# Changing a nanobody's side chains against an Azospirillum response regulator

The target, a response regulator from Azospirillum or possibly one domain of it: MQIMIVEDDAVAALSFETILRFHGHEIIGPFSCPSDVFKALQGGIPDLVLMNIDLKGNASGLDCARVLFKRYGIPVVFISGDADKAQLGRDVALGYMPKPMSENTMLSGMHAIEELMQGRTPKHIPAGLEVFQHP

The starting binder, a 112-residue nanobody: EVQLVESGGGLVQAGGSLRLSCVASGIDLSSYKLAWYRQPPGNERDWVATINPRFELYADSVKGRFTVSRDNAKNTLYLQMNSLEPEDTATYYCWDWKHRIWGQGTLVTVSS

The site centres on three stretches of the target: the loop from Gly44 to Asp47, a helix end from Phe69 to Gly73, and another from Leu116 to Arg120. The binder's CDR3 loop meets the first, its framework the first and second, and its CDR2 loop the third. Numbering is sequential along each chain and follows no antibody scheme.

Every structure here, like every gain, loss or tie in binding, is a computational estimate rather than a measurement. Each mutant is made from the current lead, the best design so far, and compared with it.

## Lysine 33 to arginine and arginine 54 to glycine

The binder's Lys33 grazes target Asp47, Pro75 and Met117, while its Arg54 rests against target Gly119 and the similarly charged Arg120. If both changes are applied, binding is predicted to go up, and this mutant becomes the lead.

Arg33 forms a salt bridge with target Asp47 and hydrogen-bonds to its backbone, while Gly54 makes no lasting contact. Added attraction, relieved repulsion or both may be responsible.

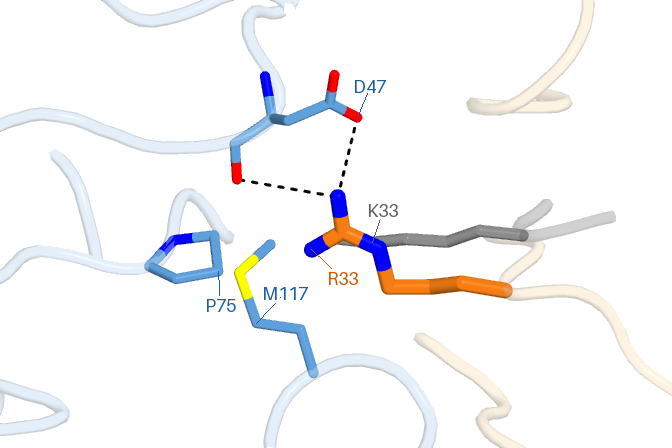
Lysine 33 to arginine beside target Asp47, Pro75 and Met117, with the old side chain gray, the new one orange and target residues blue. In every panel, a dashed line is a polar contact in that particular model; only those that persist from model to model count as bonds in the text.

## Alanine 59 to isoleucine and arginine 100 to glycine

Binder Ala59 just reaches target Lys70. Binder Arg100 hydrogen-bonds to target Gln2 and the Ile45 backbone, and pairs with Asp47. Predicted binding after these changes deteriorates sharply.

The mutant cannot be placed reliably on the target. Losing the arginine's polar network is a plausible cause, though isoleucine may contribute.

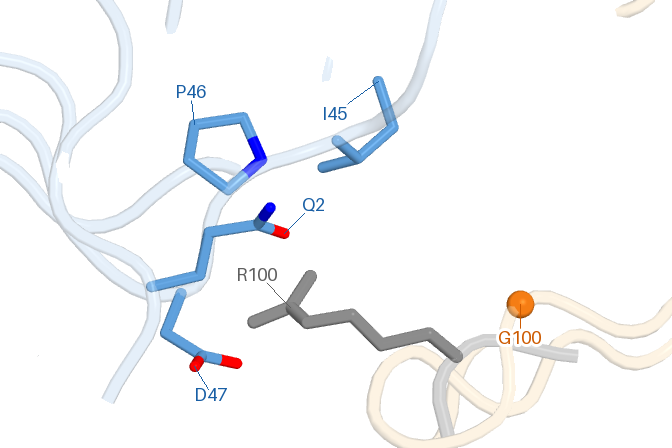
Arginine 100 to glycine, near target Gln2, Ile45, Pro46 and Asp47.

## Phenylalanine 55 to leucine

The binder's Phe55 lies against target Gly119 and Pro135. The computed effect of leucine on target engagement is about neutral, so the lead keeps phenylalanine.

Leu55 only brushes those residues, but binder Asn52 gains contacts with target Gln118 and the Met117 backbone, which may compensate.

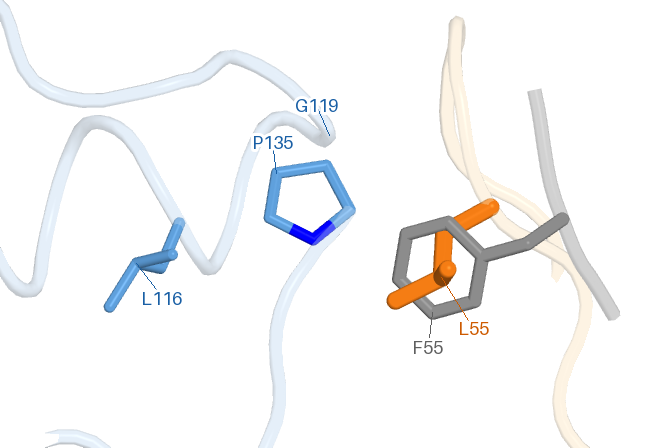
Phenylalanine 55 to leucine, near target Leu116, Gly119 and Pro135.

## Arginine 33 to isoleucine and phenylalanine 55 to glycine

In the current lead, Arg33 holds target Asp47 and Phe55 covers target Gly119 and Pro135. The prediction for this pair is strongly unfavorable.

No dependable pose emerges. Isoleucine cannot form a salt bridge and glycine has no side chain to pack, so either loss could matter.

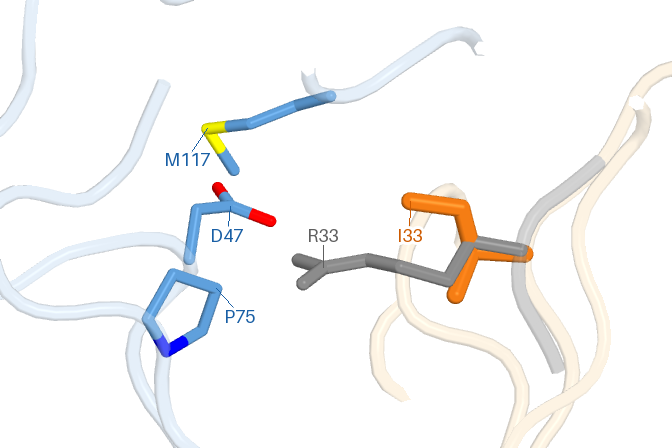
Arginine 33 to isoleucine, laid onto the earlier design's pose, with target Asp47, Pro75 and Met117.

## Arginine 33 to tyrosine and phenylalanine 55 to valine

The same binder residues, facing target Asp47 and the Gly119 and Pro135 patch, now become tyrosine and valine. In the model, this mutant seems to bind far less strongly than the current lead.

Its placement is uncertain. Tyrosine can donate a hydrogen bond but lacks positive charge, and valine may reach less far than the ring it replaces.

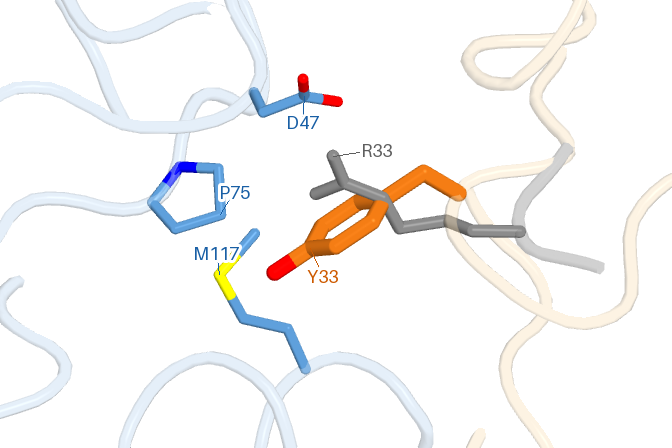
Arginine 33 to tyrosine, superimposed on the earlier design's pose, with target Asp47, Pro75 and Met117.

## Arginine 33 to tryptophan and tryptophan 97 to phenylalanine

Binder Arg33 and Trp97 both contact target Asp47, and Trp97 also meets target Ile45 and hydrogen-bonds to the Pro46 backbone. If both are changed, binding is expected to drop steeply.

Trp33 lies against target Asp47, Pro75 and Met117, and Phe97 against Ile45, Pro46 and Asp47. Packing apparently fails to replace the lost salt bridge and hydrogen bonds.

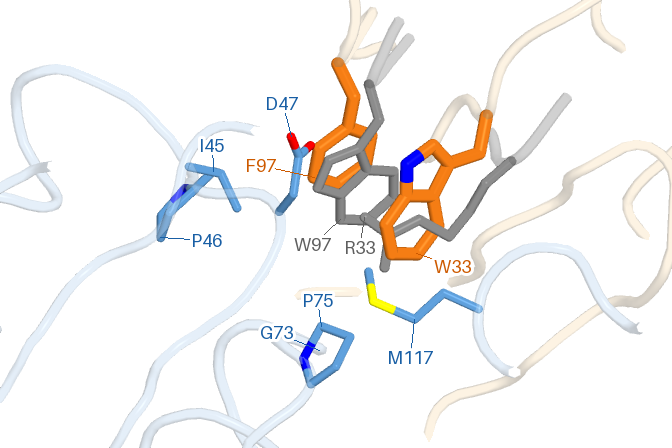
Arginine 33 to tryptophan and tryptophan 97 to phenylalanine, near target Ile45, Pro46, Asp47 and Met117.

## Arginine 33 to tyrosine and arginine 100 to phenylalanine

Both binder arginines form salt bridges with target Asp47. Modelled binding after the aromatic replacements deteriorates greatly.

There is no trustworthy pose to inspect, but leaving the target's carboxylate without either positive partner is a likely cost.

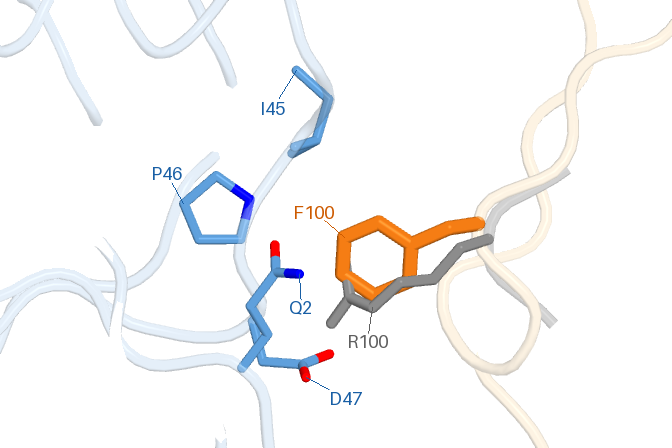
Arginine 100 to phenylalanine, laid onto the earlier design's pose, with target Gln2, Ile45, Pro46 and Asp47.

## Tryptophan 97 to aspartate

Binder Trp97 spans the target loop from Ile45 to Asp47. The predicted effect of aspartate is a large reduction in engagement, and the lead stands.

The complex cannot be modelled with confidence. This single change removes a broad ring and probably brings negative charge close to target Asp47.

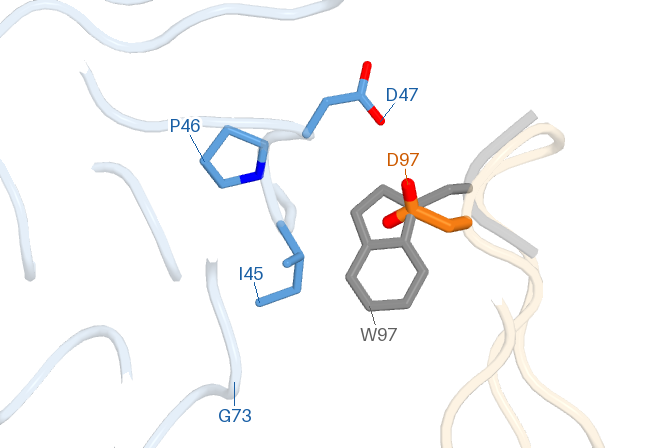
Tryptophan 97 to aspartate, near target Ile45, Pro46, Asp47 and Gly73.

## Leucine 57 to arginine

The binder's Leu57, in CDR2, makes only glancing contact with target Phe69. Arginine here is computed to be favorable and is carried forward.

Arg57 lies along target Phe69 and Gly73 and hydrogen-bonds to both backbones, while binder Arg33 gains contact with target Met117. Helix ends often expose carbonyl oxygens, which may explain why a long hydrogen-bond donor suits this spot.

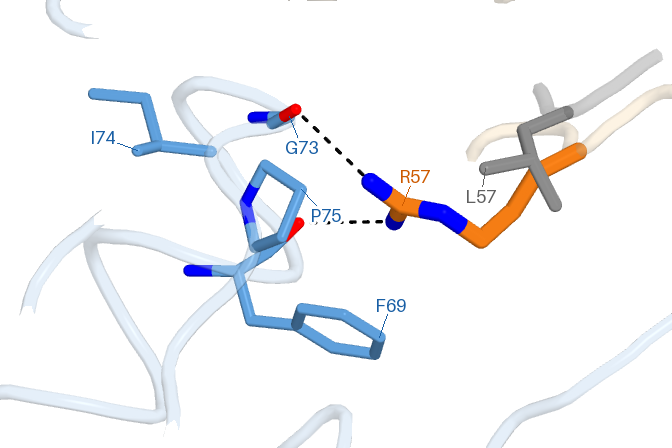
Leucine 57 to arginine, near target Phe69, Gly73, Ile74 and Pro75.

## Asparagine 52 to lysine and arginine 57 to valine

Binder Asn52 lightly touches target Met117, and binder Arg57 grips the backbone of target Phe69 and Gly73. The prediction suggests that this mutant binds much less strongly than the current lead.

Both new side chains merely skim the target, and binder Asp60 loses its salt bridge with target Lys70. Valine's inability to replace the arginine's hydrogen bonds may be part of the reason.

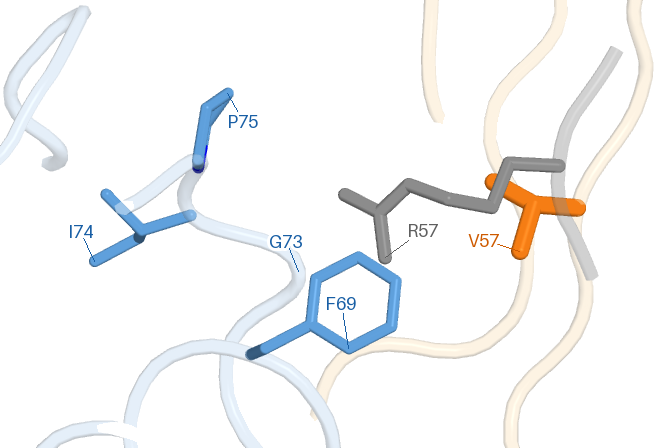
Arginine 57 to valine, near target Phe69, Gly73, Ile74 and Pro75.

## Tyrosine 32 to asparagine and asparagine 52 to alanine

The binder's Tyr32 and Asn52 scarcely reach target Asp47 and Met117, respectively. If these changes are made, predicted binding falls a long way.

Asn32 has no stable contact and Ala52 remains marginal, so local contacts do not explain the drop. Binder Arg57 loses its hydrogen bonds to the target backbone, suggesting an indirect effect.

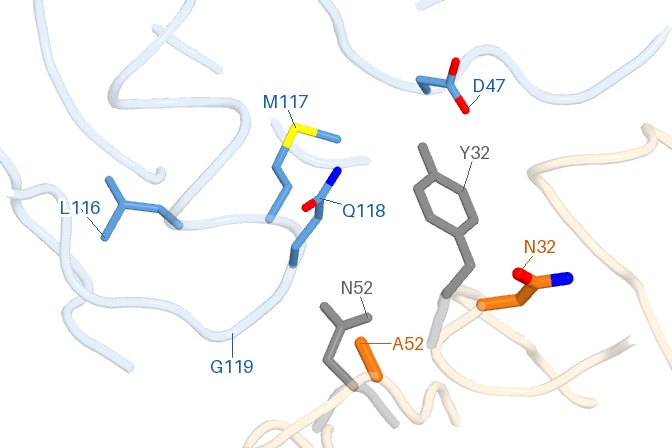
Tyrosine 32 to asparagine and asparagine 52 to alanine, near target Asp47, Met117 and Gln118.

## Tyrosine 32 to isoleucine and arginine 33 to isoleucine

In the binder's CDR1, Tyr32 grazes target Asp47, while Arg33 bonds to it and leans on target Met117. Computed binding with isoleucine at both positions deteriorates severely.

No reliable arrangement is found. The result fits a need for positive charge at position 33, although that change is not isolated.

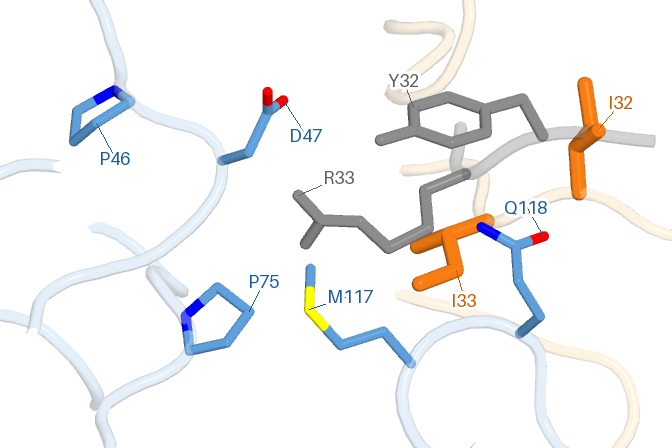
Tyrosine 32 and arginine 33 to isoleucine, near target Asp47, Pro75 and Met117.

## Tyrosine 32 to asparagine and tryptophan 97 to phenylalanine

Binder Tyr32 sits at the fringe of target Asp47, and binder Trp97 covers that loop, bonding to its Pro46 backbone. The modelled effect on engagement is an improvement, and both changes enter the lead.

Phe97 fits against target Ile45, Pro46 and Asp47, Asn32 stays clear, and binder Trp95 gains contact with target Gly44. Binder Arg57 loses its hydrogen bond to target Phe69, so the contacts do not fully explain the gain. Each change appears earlier in a losing pair, showing that a poor combination need not condemn both members.

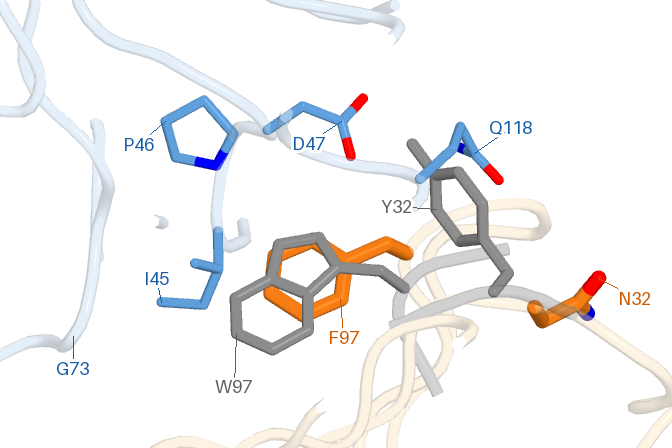
Tyrosine 32 to asparagine and tryptophan 97 to phenylalanine, near target Ile45, Pro46 and Asp47.

## Arginine 33 to lysine and phenylalanine 55 to glycine

The lead's Arg33 engages target Asp47 and Met117, and its Phe55 meets target Met117, Gly119 and Pro135. The predicted verdict on this pair is unfavorable.

Lys33 keeps the charge but loses the salt bridge, and Gly55 loses touch with the target. Arginine's reach and forked tip may matter alongside its charge, as may the missing ring.

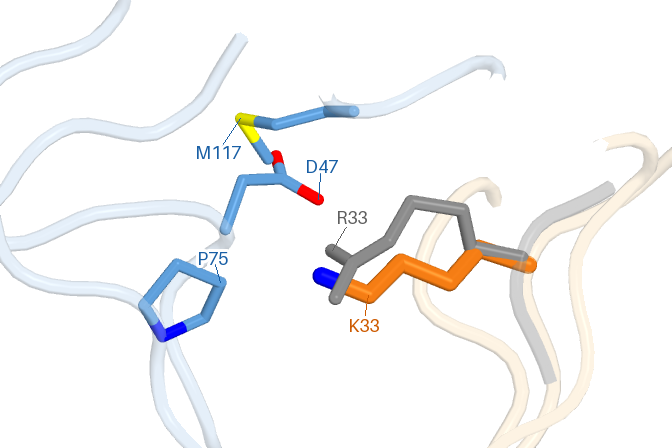
Arginine 33 to lysine, near target Asp47, Pro75 and Met117.

## Arginine 57 to lysine and phenylalanine 97 to valine

Binder Arg57 contacts target Phe69 and bonds to the Gly73 backbone, while binder Phe97 covers target Ile45 through Asp47. By computation, this mutant appears to bind less strongly than the current lead.

Lys57 stays against target Phe69 but bonds instead to Gln133 and the His134 backbone. Val97 hardly reaches target Asp47. The new bonds probably do not repay the lost contacts.

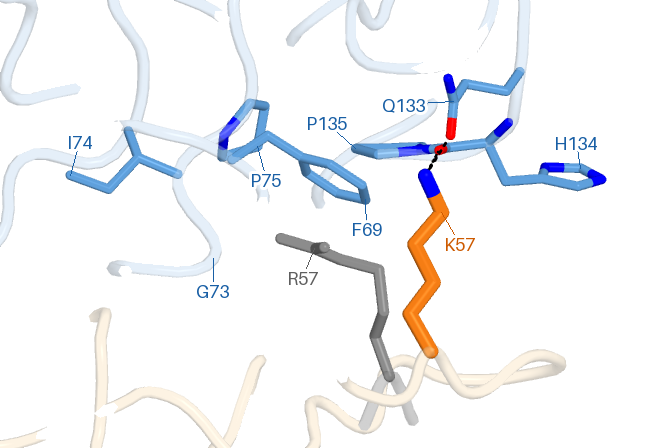
Arginine 57 to lysine, near target Phe69, Gly73, Gln133 and His134.

## Glycine 54 to aspartate and phenylalanine 55 to leucine

The binder's Gly54 has no regular partner, while its Phe55 touches target Met117, Gly119 and Pro135. If both changes are applied, binding is expected to rise, and the mutant becomes the lead.

Asp54 forms a salt bridge with target Arg120 and a backbone-to-backbone hydrogen bond with Gln118. Both new residues rest on target Gly119, and binder Asn52 bonds to the target's Met117 backbone. Leucine alone is neutral in an earlier lead, which points toward the charge pairing, though the two changes may cooperate.

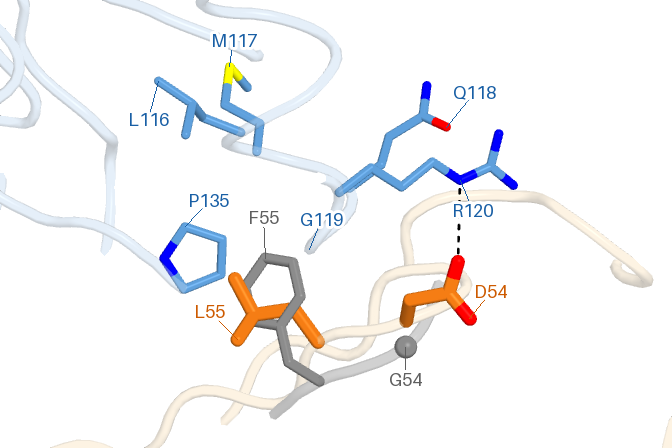
Glycine 54 to aspartate and phenylalanine 55 to leucine, near target Gln118, Gly119 and Arg120.

## Leucine 55 to glycine and phenylalanine 97 to tryptophan

Binder Leu55 rests on target Gly119, and binder Phe97 on target Ile45 through Asp47. Predicted binding after these changes deteriorates.

Trp97 covers the same loop, but Gly55 loses contact and the binder shifts. Its Arg100 takes over the salt bridge to target Asp47 from Arg33, and its Asp54 releases target Gln118. Adding bulk in one place while removing it in another may unsettle the fit.

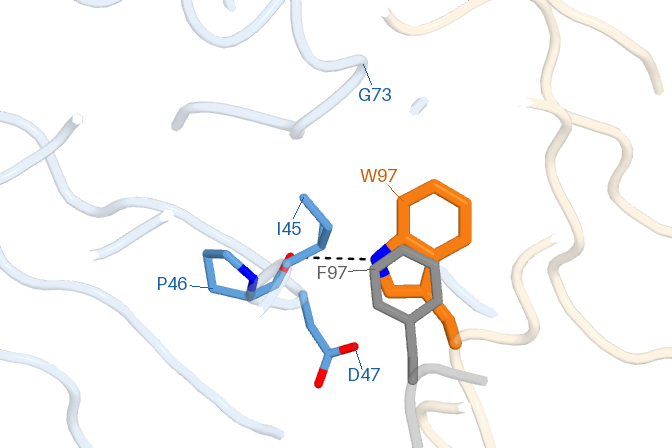
Phenylalanine 97 to tryptophan, near target Ile45, Pro46, Asp47 and Gly73.

## Arginine 100 to histidine

In the current lead, Arg100 hydrogen-bonds to target Gln2 and the Ile45 backbone. The computed effect of histidine is reduced engagement, so arginine stays.

His100 preserves the contacts with target Gln2 but loses the backbone bond, probably because it is too short to span both.

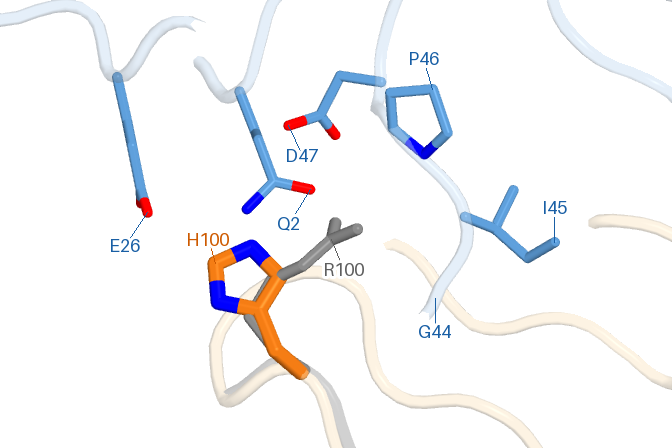
Arginine 100 to histidine, near target Gln2, Ile45 and Asp47.

## The resulting design and what the target wants

The best design overall: EVQLVESGGGLVQAGGSLRLSCVASGIDLSSNRLAWYRQPPGNERDWVATINPDLERYADSVKGRFTVSRDNAKNTLYLQMNSLEPEDTATYYCWDFKHRIWGQGTLVTVSS

It carries tyrosine 32 to asparagine, lysine 33 to arginine, arginine 54 to aspartate (by way of glycine), phenylalanine 55 to leucine, leucine 57 to arginine and tryptophan 97 to phenylalanine. Its interface is modelled confidently, and it is predicted to bind far better than the starting nanobody.

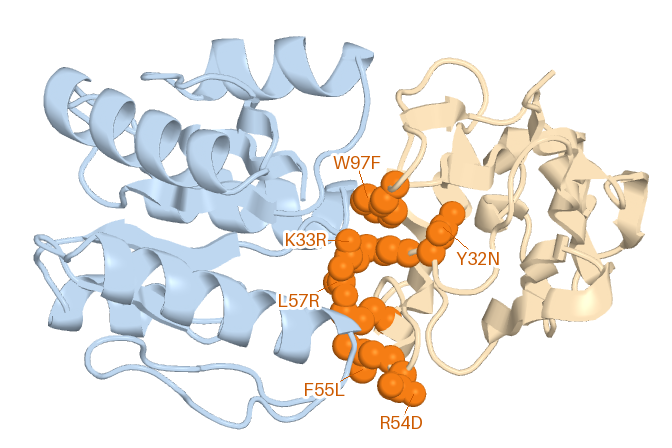
The whole final complex, with the target pale blue, the binder pale orange and side chains that differ from the start as orange spheres.

Around target Ile45 and Asp47, the predictions favor arginine at binder position 33 for the salt bridge, arginine at 100 to link target Gln2 with the loop backbone, and an aromatic ring at 97, phenylalanine in the best design. In CDR2, they favor arginine at 57 for the backbone of target Gly73, aspartate at 54 opposite target Arg120, asparagine at 52 and a sizeable hydrophobic side chain at 55.

Unchanged binder residues carry much of the rest, although alternatives are untested. Tyr37, Trp95 and Trp102 surround target Ile45, binder Trp47 lies on target Tyr72, and the binder's Glu44, Asp46 and Asp60 pair with target Arg71 or Lys70.

The predictions disfavor aspartate at 97 and histidine at 100 directly. With less certainty, since the evidence comes from paired changes, they also argue against replacing Arg33 or Arg57, even with lysine, putting positive charge at 54, or trimming position 55 to glycine.